# Minibinder design against pimelyl-ACP methyl ester esterase

Target, pimelyl-ACP methyl ester esterase from Zoogloeaceae: MSRPTLTLLHGWAMTPQAWAPLTAALGDAFTVNAPALPGHAGAAAVAPELRAWADAIASQLPDDGMLCAWSLGAMLALDIAVRHPRKVSRLVLIGATARFVSTADWPCALPADTVDAFRKGYAEACSATLKRFLGLQLLGEPARRTLQAELDAARQPHPDDAALPALVDGLELLANTDLRDHLAQVDQPCLLIQGRQDALMPVEAALRCAAALPHGRCEILESCGHAPLLSQPQRCAELIRAHAGV

Starting binder: SIDDRDDERYAQIRRAVIRFAFEGGANDDDFEALLDALVAFNRRFADDDDGDFSDDDIEAIEAILRMLMKAQ

Structure prediction before any mutation:
């Protein structure tokens, strides 16, 4: 029996363990694969360029599989879909944006000064900055405190309380990547799953991305922040199965 | 809630929270209390038939933020 393949790509500072609630909710509908980002969870480091990270991930993908990606992973998935189209039959993007840093014509993002403080904070005081980042992922969640333990268990370990080069690189990618001009090139059907309360990647960014995608649509989850895979895994599974036709 | 005024003021509060998280200091207990307060305000909003934040709710959130940012 040939079940469709689903690859799950996590976000910055997280690990494939973050997918556990969603994979449980998906049941046996898919053959699931969950690679780590470069330099996360023991994966080899790669040059600090979006295309280099995307190529490394694409080399692990089966042909014609479905790709579900979260946050920074969603930016990588967009690049993979354009440059390695035979690797991606359909996209699901969770907590996604085309550009993390705001500009005059892209206000649905974080100010440059705030992102600069984030990068400096991680480099100089990584443990405290990670705690704040993890808390922001759950902003808007009614069950924030309950979900915090799951999020903490799924994060990239920092045994020496020192900044990791791959996480520094990942923040550089967040700060410097602009995929707005790439969206029209994504030919695959693309579902965005977006928490209404997402503080890190605002809902308006997801709506603008969906509108720019040739075959895009966005499902907004109420009372939901940046981690729908953790807070509403059953709803995410329903949407993913429907998107795949299973 | 679709009221442009309430959405814009809440968006400003969220941006200030993010700035506090990355710029405002290392006091984890104050940050956690702020996040809990925002959950409580959102819960009250979800129970409102009109779906609007009151001016009092917005002012309370802004007062908490001013206290926390000033303490830094």
């Amino acid at each position: 029996m040939s079940r469709p393949t689903l690859t799950l790509l996590h976000g910055w500072a997280m690990t494939p363990q973050a997918w556990a609630p969603l994979t449980a909710a998906l049941g046996d509908a898919f053959t699931v694969n969950a690679p780590a980002l470069p330099g996360h969870a023991g994966a080899a480091a790669v040059a600090p360029e979006l295309r280099a990270w995307a190529d490394a991930i694409a080399s692990q993908l089966p042909d014609d599989g479905m790709l579900c990606a979260w946050s920074l992973g969603a930016m990588l998935a967009l690049d993979i879909a354009v440059r390695h189209p035979r690797k991606v039959s359909r996209l699901v993007l969770i907590g996604a944006t085309a550009r993390f840093v705001s500009t005059a014509d892209w206000p649905c993002a974080l100010p440059a000064d705030t992102v600069d403080a984030f990068r400096k904070g991680y480099a100089e005081a990584c443990s405290a900055t990670l705690k704040r980042f993890l808390g922001l992922q759950l902003l808007g969640e009614p069950a924030r405190r309950t979900l915090q333990a799951e999020l903490d268990a799924a994060r990239q370990p920092h045994p020496d309380d020192a900044a990791l080069p791959a996480l520094v690189d990942g923040l550089e990618l967040l700060a410097n990547t602009d995929l707005r001009d790439h969206l029209a090139q994504v030919d695959q059907p693309c579902l965005l799953i977006q928490g209404r309360q997402d503080a890190l990647m605002p809902v308006e960014a997801a709506l603008r991305c969906a509108a720019a995608l040739p075959h895009g649509r966005c499902e907004i989850l109420e009372s939901c922040g940046h981690a729908p895979l953790l807070s509403q895994p059953q709803r995410c599974a329903e949407l993913i199965r429907a998107h795949a036709g299973v | 809630s679709i009221d442009d005024r309430d959405d814009e003021r809440y968006a400003q509060i969220r941006r200030a929270v993010i700035r506090f998280a990355f710029e405002g200091g290392a006091n984890d207990d104050d940050f956690e209390a702020l996040l809990d307060a925002l959950v409580a305000f959102n819960r009250r909003f979800a129970d409102d038939d009109d779906g609007d934040f009151s001016d009092d709710d917005i002012e309370a959130i802004e007062a908490i933020l001013r206290m926390l940012m000033k303490a830094q």

All structures and effects on binding described here come from computation, not experiment.

## Binder helix 1

Trial 1 puts glutamine in place of the binder's Arg14, which hydrogen-bonds to target Gln197, including its backbone. Predicted recognition of the target improves over the starting design, and the variant becomes the incumbent. Gln14 bonds to the backbone of target Gln197 and Asp198 and rests against Ala199, while binder Val17 gains contact with target Leu139. A shorter, neutral amide may fit this loop more closely.

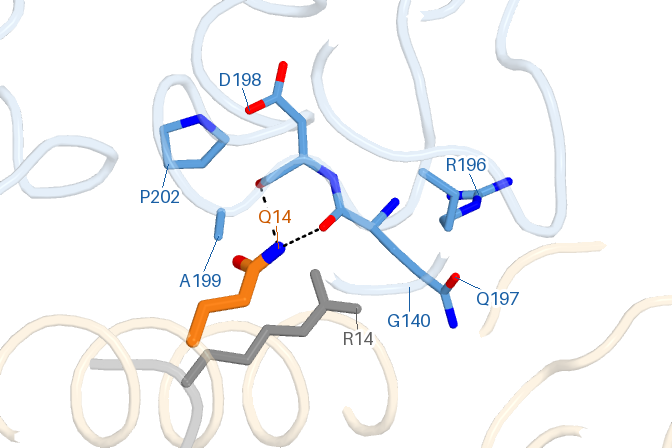
Glutamine in place of Arg14 near target Gln197, Asp198 and Ala199, with the old side chain gray, the new one orange and target residues blue. Dashes in these pictures mark polar contacts in a single prediction; the text goes by what most predictions agree on, which may be fewer bonds.

Trial 2 tests leucine in place of Phe22, whose ring lies against target Phe118, Phe133 and Leu136. The mutation is classed as reducing predicted affinity and is dropped. No reliable bound structure emerges. Leucine may fill this hydrophobic patch less well in the present sequence context.

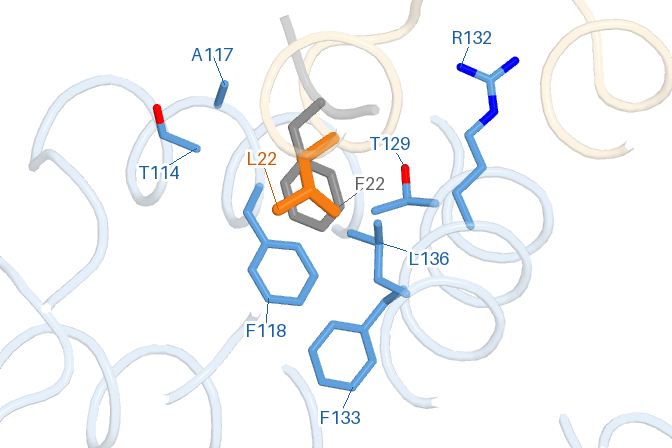
Leucine in place of Phe22, with target Phe118, Phe133 and Leu136.

## Binder helix 2 and its surroundings

Trial 3 places alanine in place of Val39, which sits against target Pro142 and Arg144. All told, the variant is predicted to bind more strongly, and it is kept. Ala39 only grazes the target, but binder Asn42 now meets target Gly140 and binder Arg43 leans on Pro142. The smaller side chain probably lets the helix settle closer to this loop.

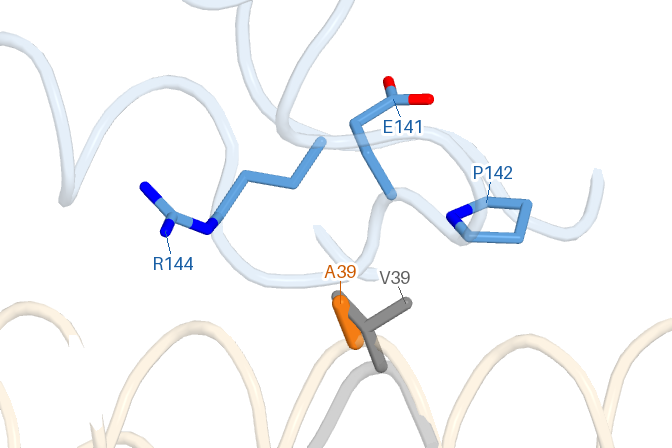
Alanine in place of Val39, with target Glu141, Pro142 and Arg144.

Trial 4 combines arginine in place of Gln14, leucine in place of Ile18, valine in place of Ala26 and lysine in place of Leu38. In the incumbent, Gln14 holds the target's Gln197 backbone, Ile18 contacts Leu110, Leu136 and Ala199, the Ala26 backbone bonds to Arg132, and Leu38 brushes Leu139. Carrying these mutations, the binder is expected to bind far worse, so the incumbent stays. Its placement is uncertain. Undoing the glutamine and putting a charge beside target Leu139 are plausible costs, though the effects cannot be separated.

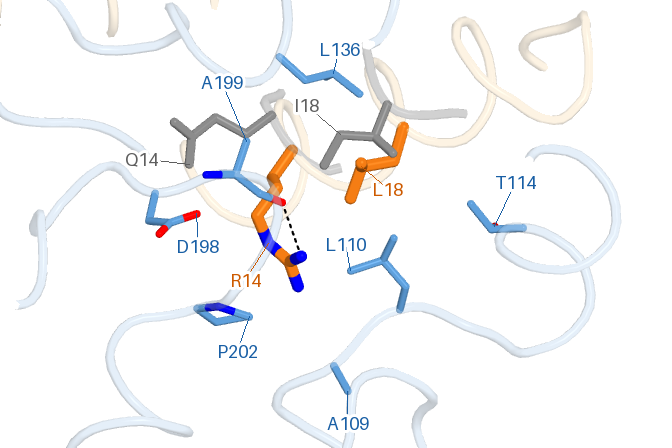
Leucine in place of Ile18 and arginine in place of Gln14, with target Leu110, Leu136 and Ala199.

Trial 5 tries methionine in place of Leu38, which only just reaches target Leu139. Assessed for binding, the variant is predicted to hold more strongly than the incumbent and replaces it. Met38 packs against Leu139, and binder Glu32 and Ala39 make added contact with target Arg144. A longer, flexible hydrophobic side chain seems to close the gap.

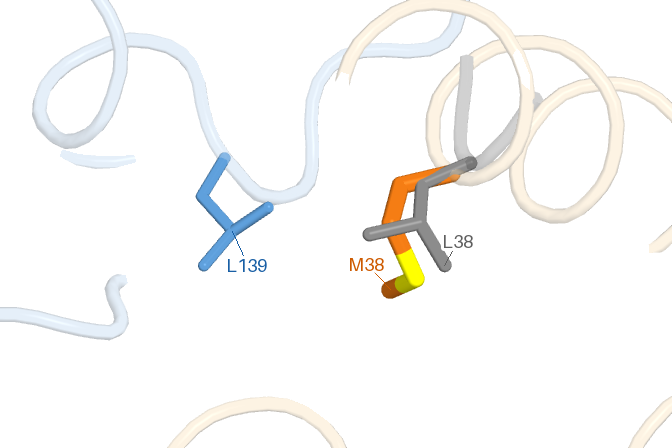
Methionine in place of Leu38, with target Leu139.

Trial 6 introduces lysine in place of Ala39, now resting on target Arg144. Modelled recognition is far poorer than in the incumbent, and the mutation is discarded. The model cannot settle on a complex. Lysine likely crowds a spot where even valine seems too large, and brings positive charge next to Arg144.

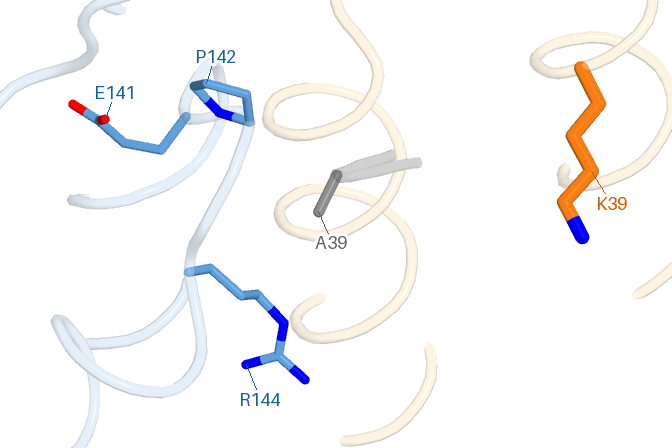
Lysine in place of Ala39, laid onto the earlier design's pose, with target Glu141, Pro142 and Arg144.

## Across both helices

Trial 7 has tryptophan in place of Phe22, alanine in place of Glu23, glycine in place of Phe31 and methionine in place of Asp36. Phe22 occupies the target patch around Phe118, Glu23 bonds to Thr114, Phe31 covers Arg132 and Leu136, and Asp36 forms salt bridges with Arg144 and Arg145. The set is classed as sharply reducing predicted affinity and is rejected. No dependable binding mode appears. Removing the Phe31 ring and both acids could strip away packing and polar anchors together.

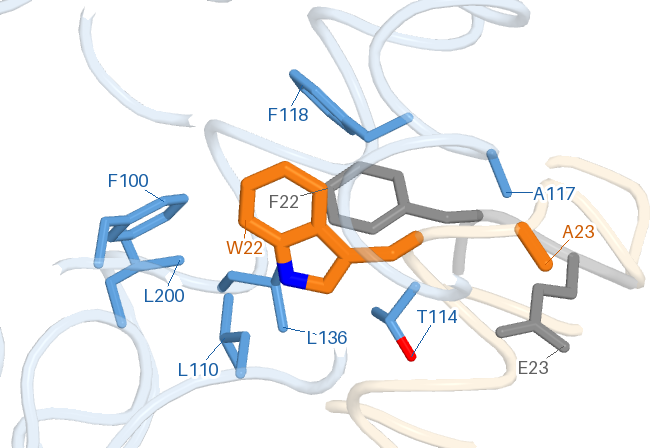
Tryptophan in place of Phe22 and alanine in place of Glu23, with target Thr114, Ala117 and Phe118.

Trial 8 brings aspartate in place of Arg15, isoleucine in place of Val17, glycine in place of Ala21 and alanine in place of Asp30. Arg15 and Asp30 have no lasting target contact. Val17 touches target Leu139, and Ala21 touches Leu136 and Arg132, bonding to the latter through its backbone. Overall, the variant is predicted to bind more strongly, and all four mutations carry forward. Ile17 still meets Leu139, Gly21 merely skims Arg132, and the other two remain uninvolved. Binder Phe22 loses target Thr129, and binder Asp28 loses its salt bridge to Lys131. These contacts do not explain the gain.

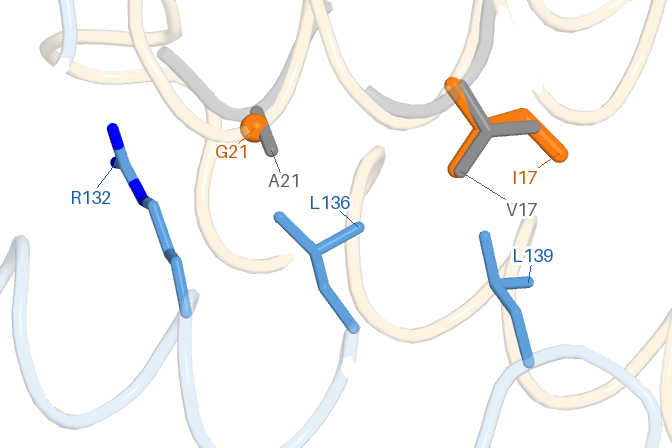
Isoleucine in place of Val17 and glycine in place of Ala21, with target Arg132, Leu136 and Leu139.

Trial 9 uses serine in place of Ile17, isoleucine in place of Phe22, aspartate in place of Asn42 and serine in place of Ala46. Ile17 contacts target Leu139, Phe22 contacts Ala117, Phe118 and Leu136, Asn42 lies along Gly140 to Pro142, and Ala46 meets Pro142. With these changes, the binder is predicted to bind worse than the incumbent, which remains. Ser17 and Ile22 keep the same partners, and Asp42 bonds to the Gly140 backbone, but Ser46 hardly reaches Pro142 and binder Ile18 loses target Leu110. Thinner hydrophobic packing may outweigh the added polar contacts.

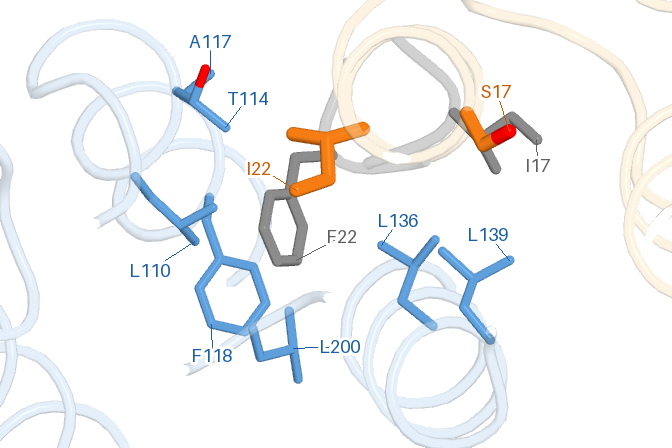
Isoleucine in place of Phe22 and serine in place of Ile17, with target Phe118, Leu136 and Leu139.

Trial 10 joins glutamate in place of Gln14, alanine in place of Phe22, glutamine in place of Glu32 and isoleucine in place of Leu35. Gln14 engages target Gln197 and Ala199, Phe22 fills the Phe118 patch, Glu32 pairs with Arg144, and Leu35 contacts Gly135, Leu139 and Arg144. Computed binding is much weaker than the incumbent's, and the variant is set aside. Its position on the target is unresolved. An underfilled patch and a lost salt bridge are possible causes, neither tested alone.

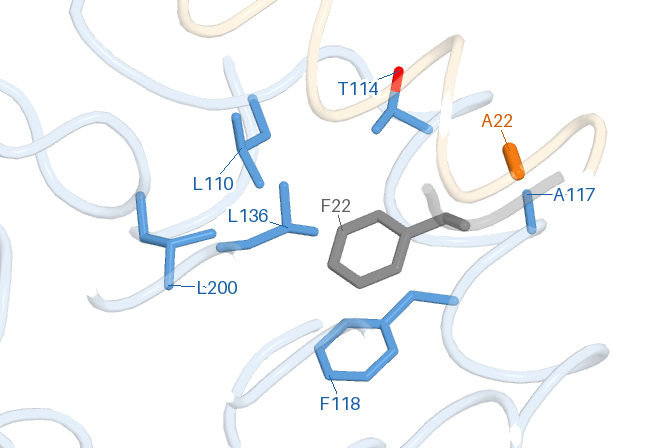
Alanine in place of Phe22, laid onto the earlier design's pose, with target Ala117, Phe118 and Leu136.

Trial 11 pairs tyrosine in place of Arg19 with leucine in place of Phe22. Arg19 hydrogen-bonds to target Thr114, while Phe22 touches Ala117, Phe118 and Leu136. Predicted recognition about equals the incumbent's, so neither mutation is adopted. Tyr19 lies across target Asp113, Thr114 and Ala117, and Leu22 contacts Phe118, Phe133 and Leu136. New packing may offset the lost hydrogen bond.

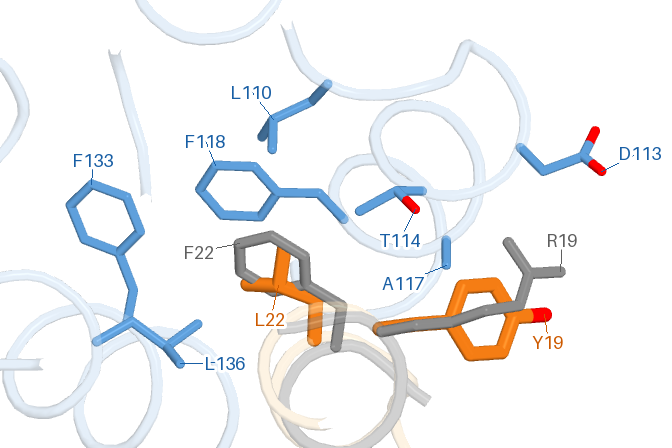
Leucine in place of Phe22 and tyrosine in place of Arg19, with target Asp113, Thr114, Phe118 and Leu136.

Trial 12 examines phenylalanine in place of Tyr10, which rests on target Gln197, and tyrosine in place of Asp36, the partner of target Arg144 and Arg145. The pair is classed as greatly reducing predicted affinity and is not kept. No trustworthy complex results. Losing the negative charge beside the arginines is the likelier cause, consistent with trial 7, although Asp36 never changes alone.

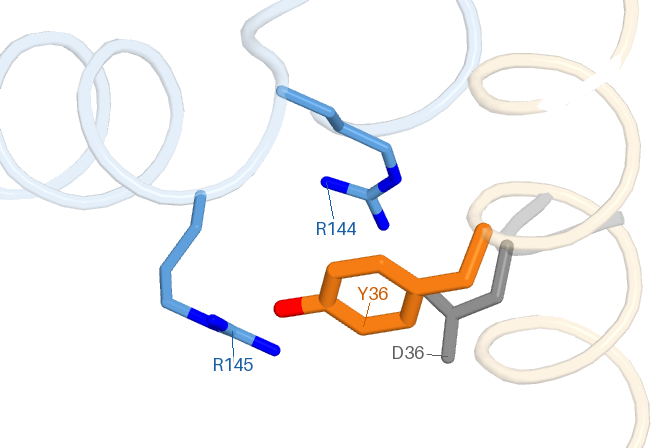
Tyrosine in place of Asp36, with target Arg144 and Arg145.

## The hydrophobic patch and the periphery

Trial 13 combines leucine in place of Phe22, still against target Ala117, Phe118 and Leu136, with arginine in place of Phe45, which has no stable target contact. All told, the variant is predicted to bind more strongly and becomes the incumbent. Leu22 touches target Thr114, Phe118 and Leu136, while Arg45 makes no persistent contact. The contacts offer no clear explanation. Given trials 2 and 11, leucine's value seems to depend on the surrounding sequence, and neither mutation can take sole credit.

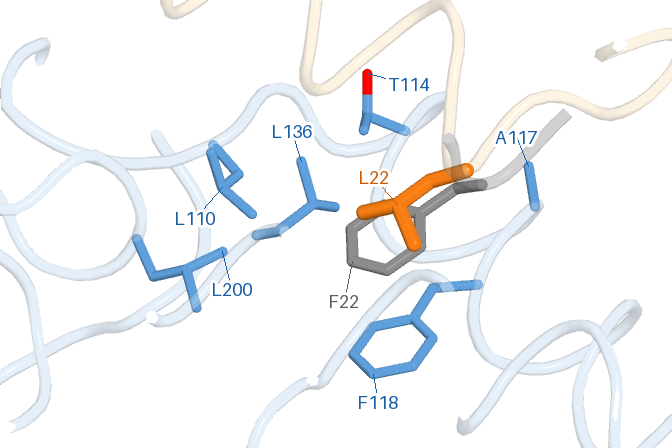
Leucine in place of Phe22, with target Thr114, Phe118 and Leu136.

Trial 14 puts serine in place of Asn27, a binder loop residue with no regular target partner. Carrying it, the binder is expected to bind much like the incumbent, which is retained. Ser27 grazes target Arg132, and the backbone of binder Gly21 bonds to that arginine, apparently to little effect.

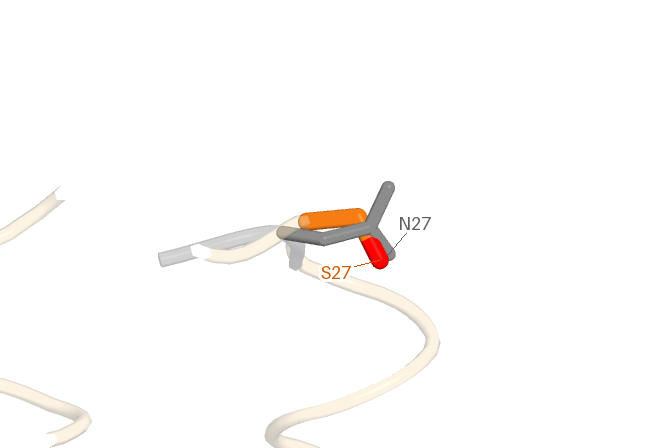
Serine in place of Asn27, with no target residue close enough to draw.

Trial 15 tests alanine in place of Lys70, which lies in binder helix 3 without lasting target contact. The variant is predicted to bind about as strongly as the incumbent and is not adopted. Ala70 also stays clear of the target, which probably explains the unchanged result.

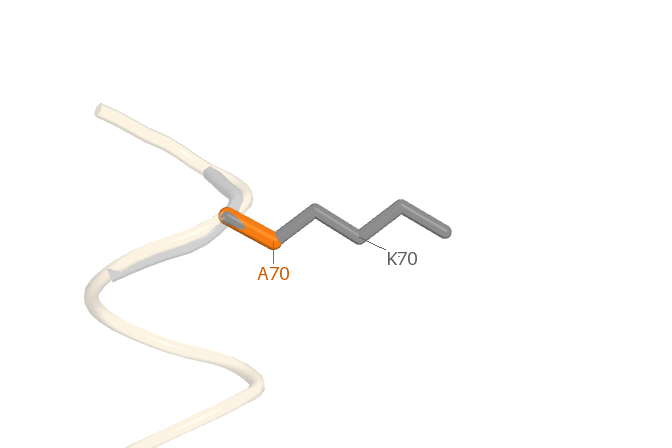
Alanine in place of Lys70, with no target residue close enough to draw.

## What the target wants from a binder

The best design comes from trial 13, with a confidently modelled interface and far better predicted binding than the start. It carries Gln14, Asp15, Ile17, Gly21, Leu22, Ala30, Met38, Ala39 and Arg45.

Final binder: SIDDRDDERYAQIQDAIIRFGLEGGANDDAFEALLDAMAAFNRRRADDDDGDFSDDDIEAIEAILRMLMKAQ

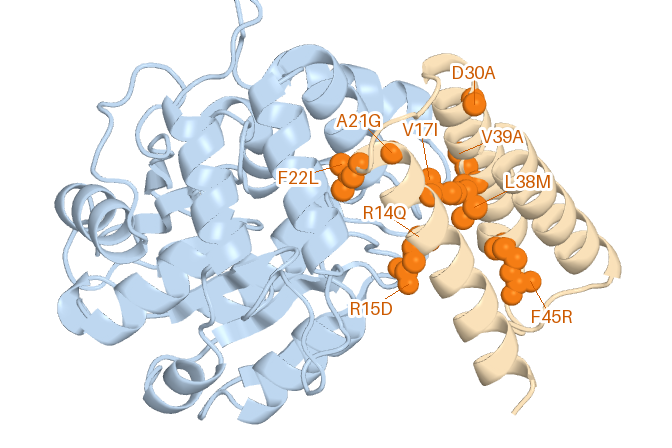
The final complex, with the target pale blue, the binder pale orange and side chains that differ from the start as orange spheres.

The predictions favor a hydrophobic center, with binder Ile18, Leu22 and Phe31 around target Leu136, Leu35 against Gly135, and Ile17 and Met38 on Leu139. Position 22 accommodates phenylalanine or, depending on context, leucine. Around this center they favor acids facing arginines: binder Asp28 with target Arg132, Glu32 with Arg144, and Asp36 with Arg144 and Arg145. Binder Arg19 and Glu23 add hydrogen bonds to target Thr114.

The clearest preferences, each from a single mutation, are glutamine at binder position 14 to bond with the target's Gln197 loop, methionine at 38 to reach Leu139, and a small residue at 39 beside Pro142 and Arg144. The predictions argue against lysine at 39. Less certainly, because the mutations come in groups, they disfavor charge at 38, removing the acids at 32 and 36, and shrinking positions 22 or 31 to alanine or glycine.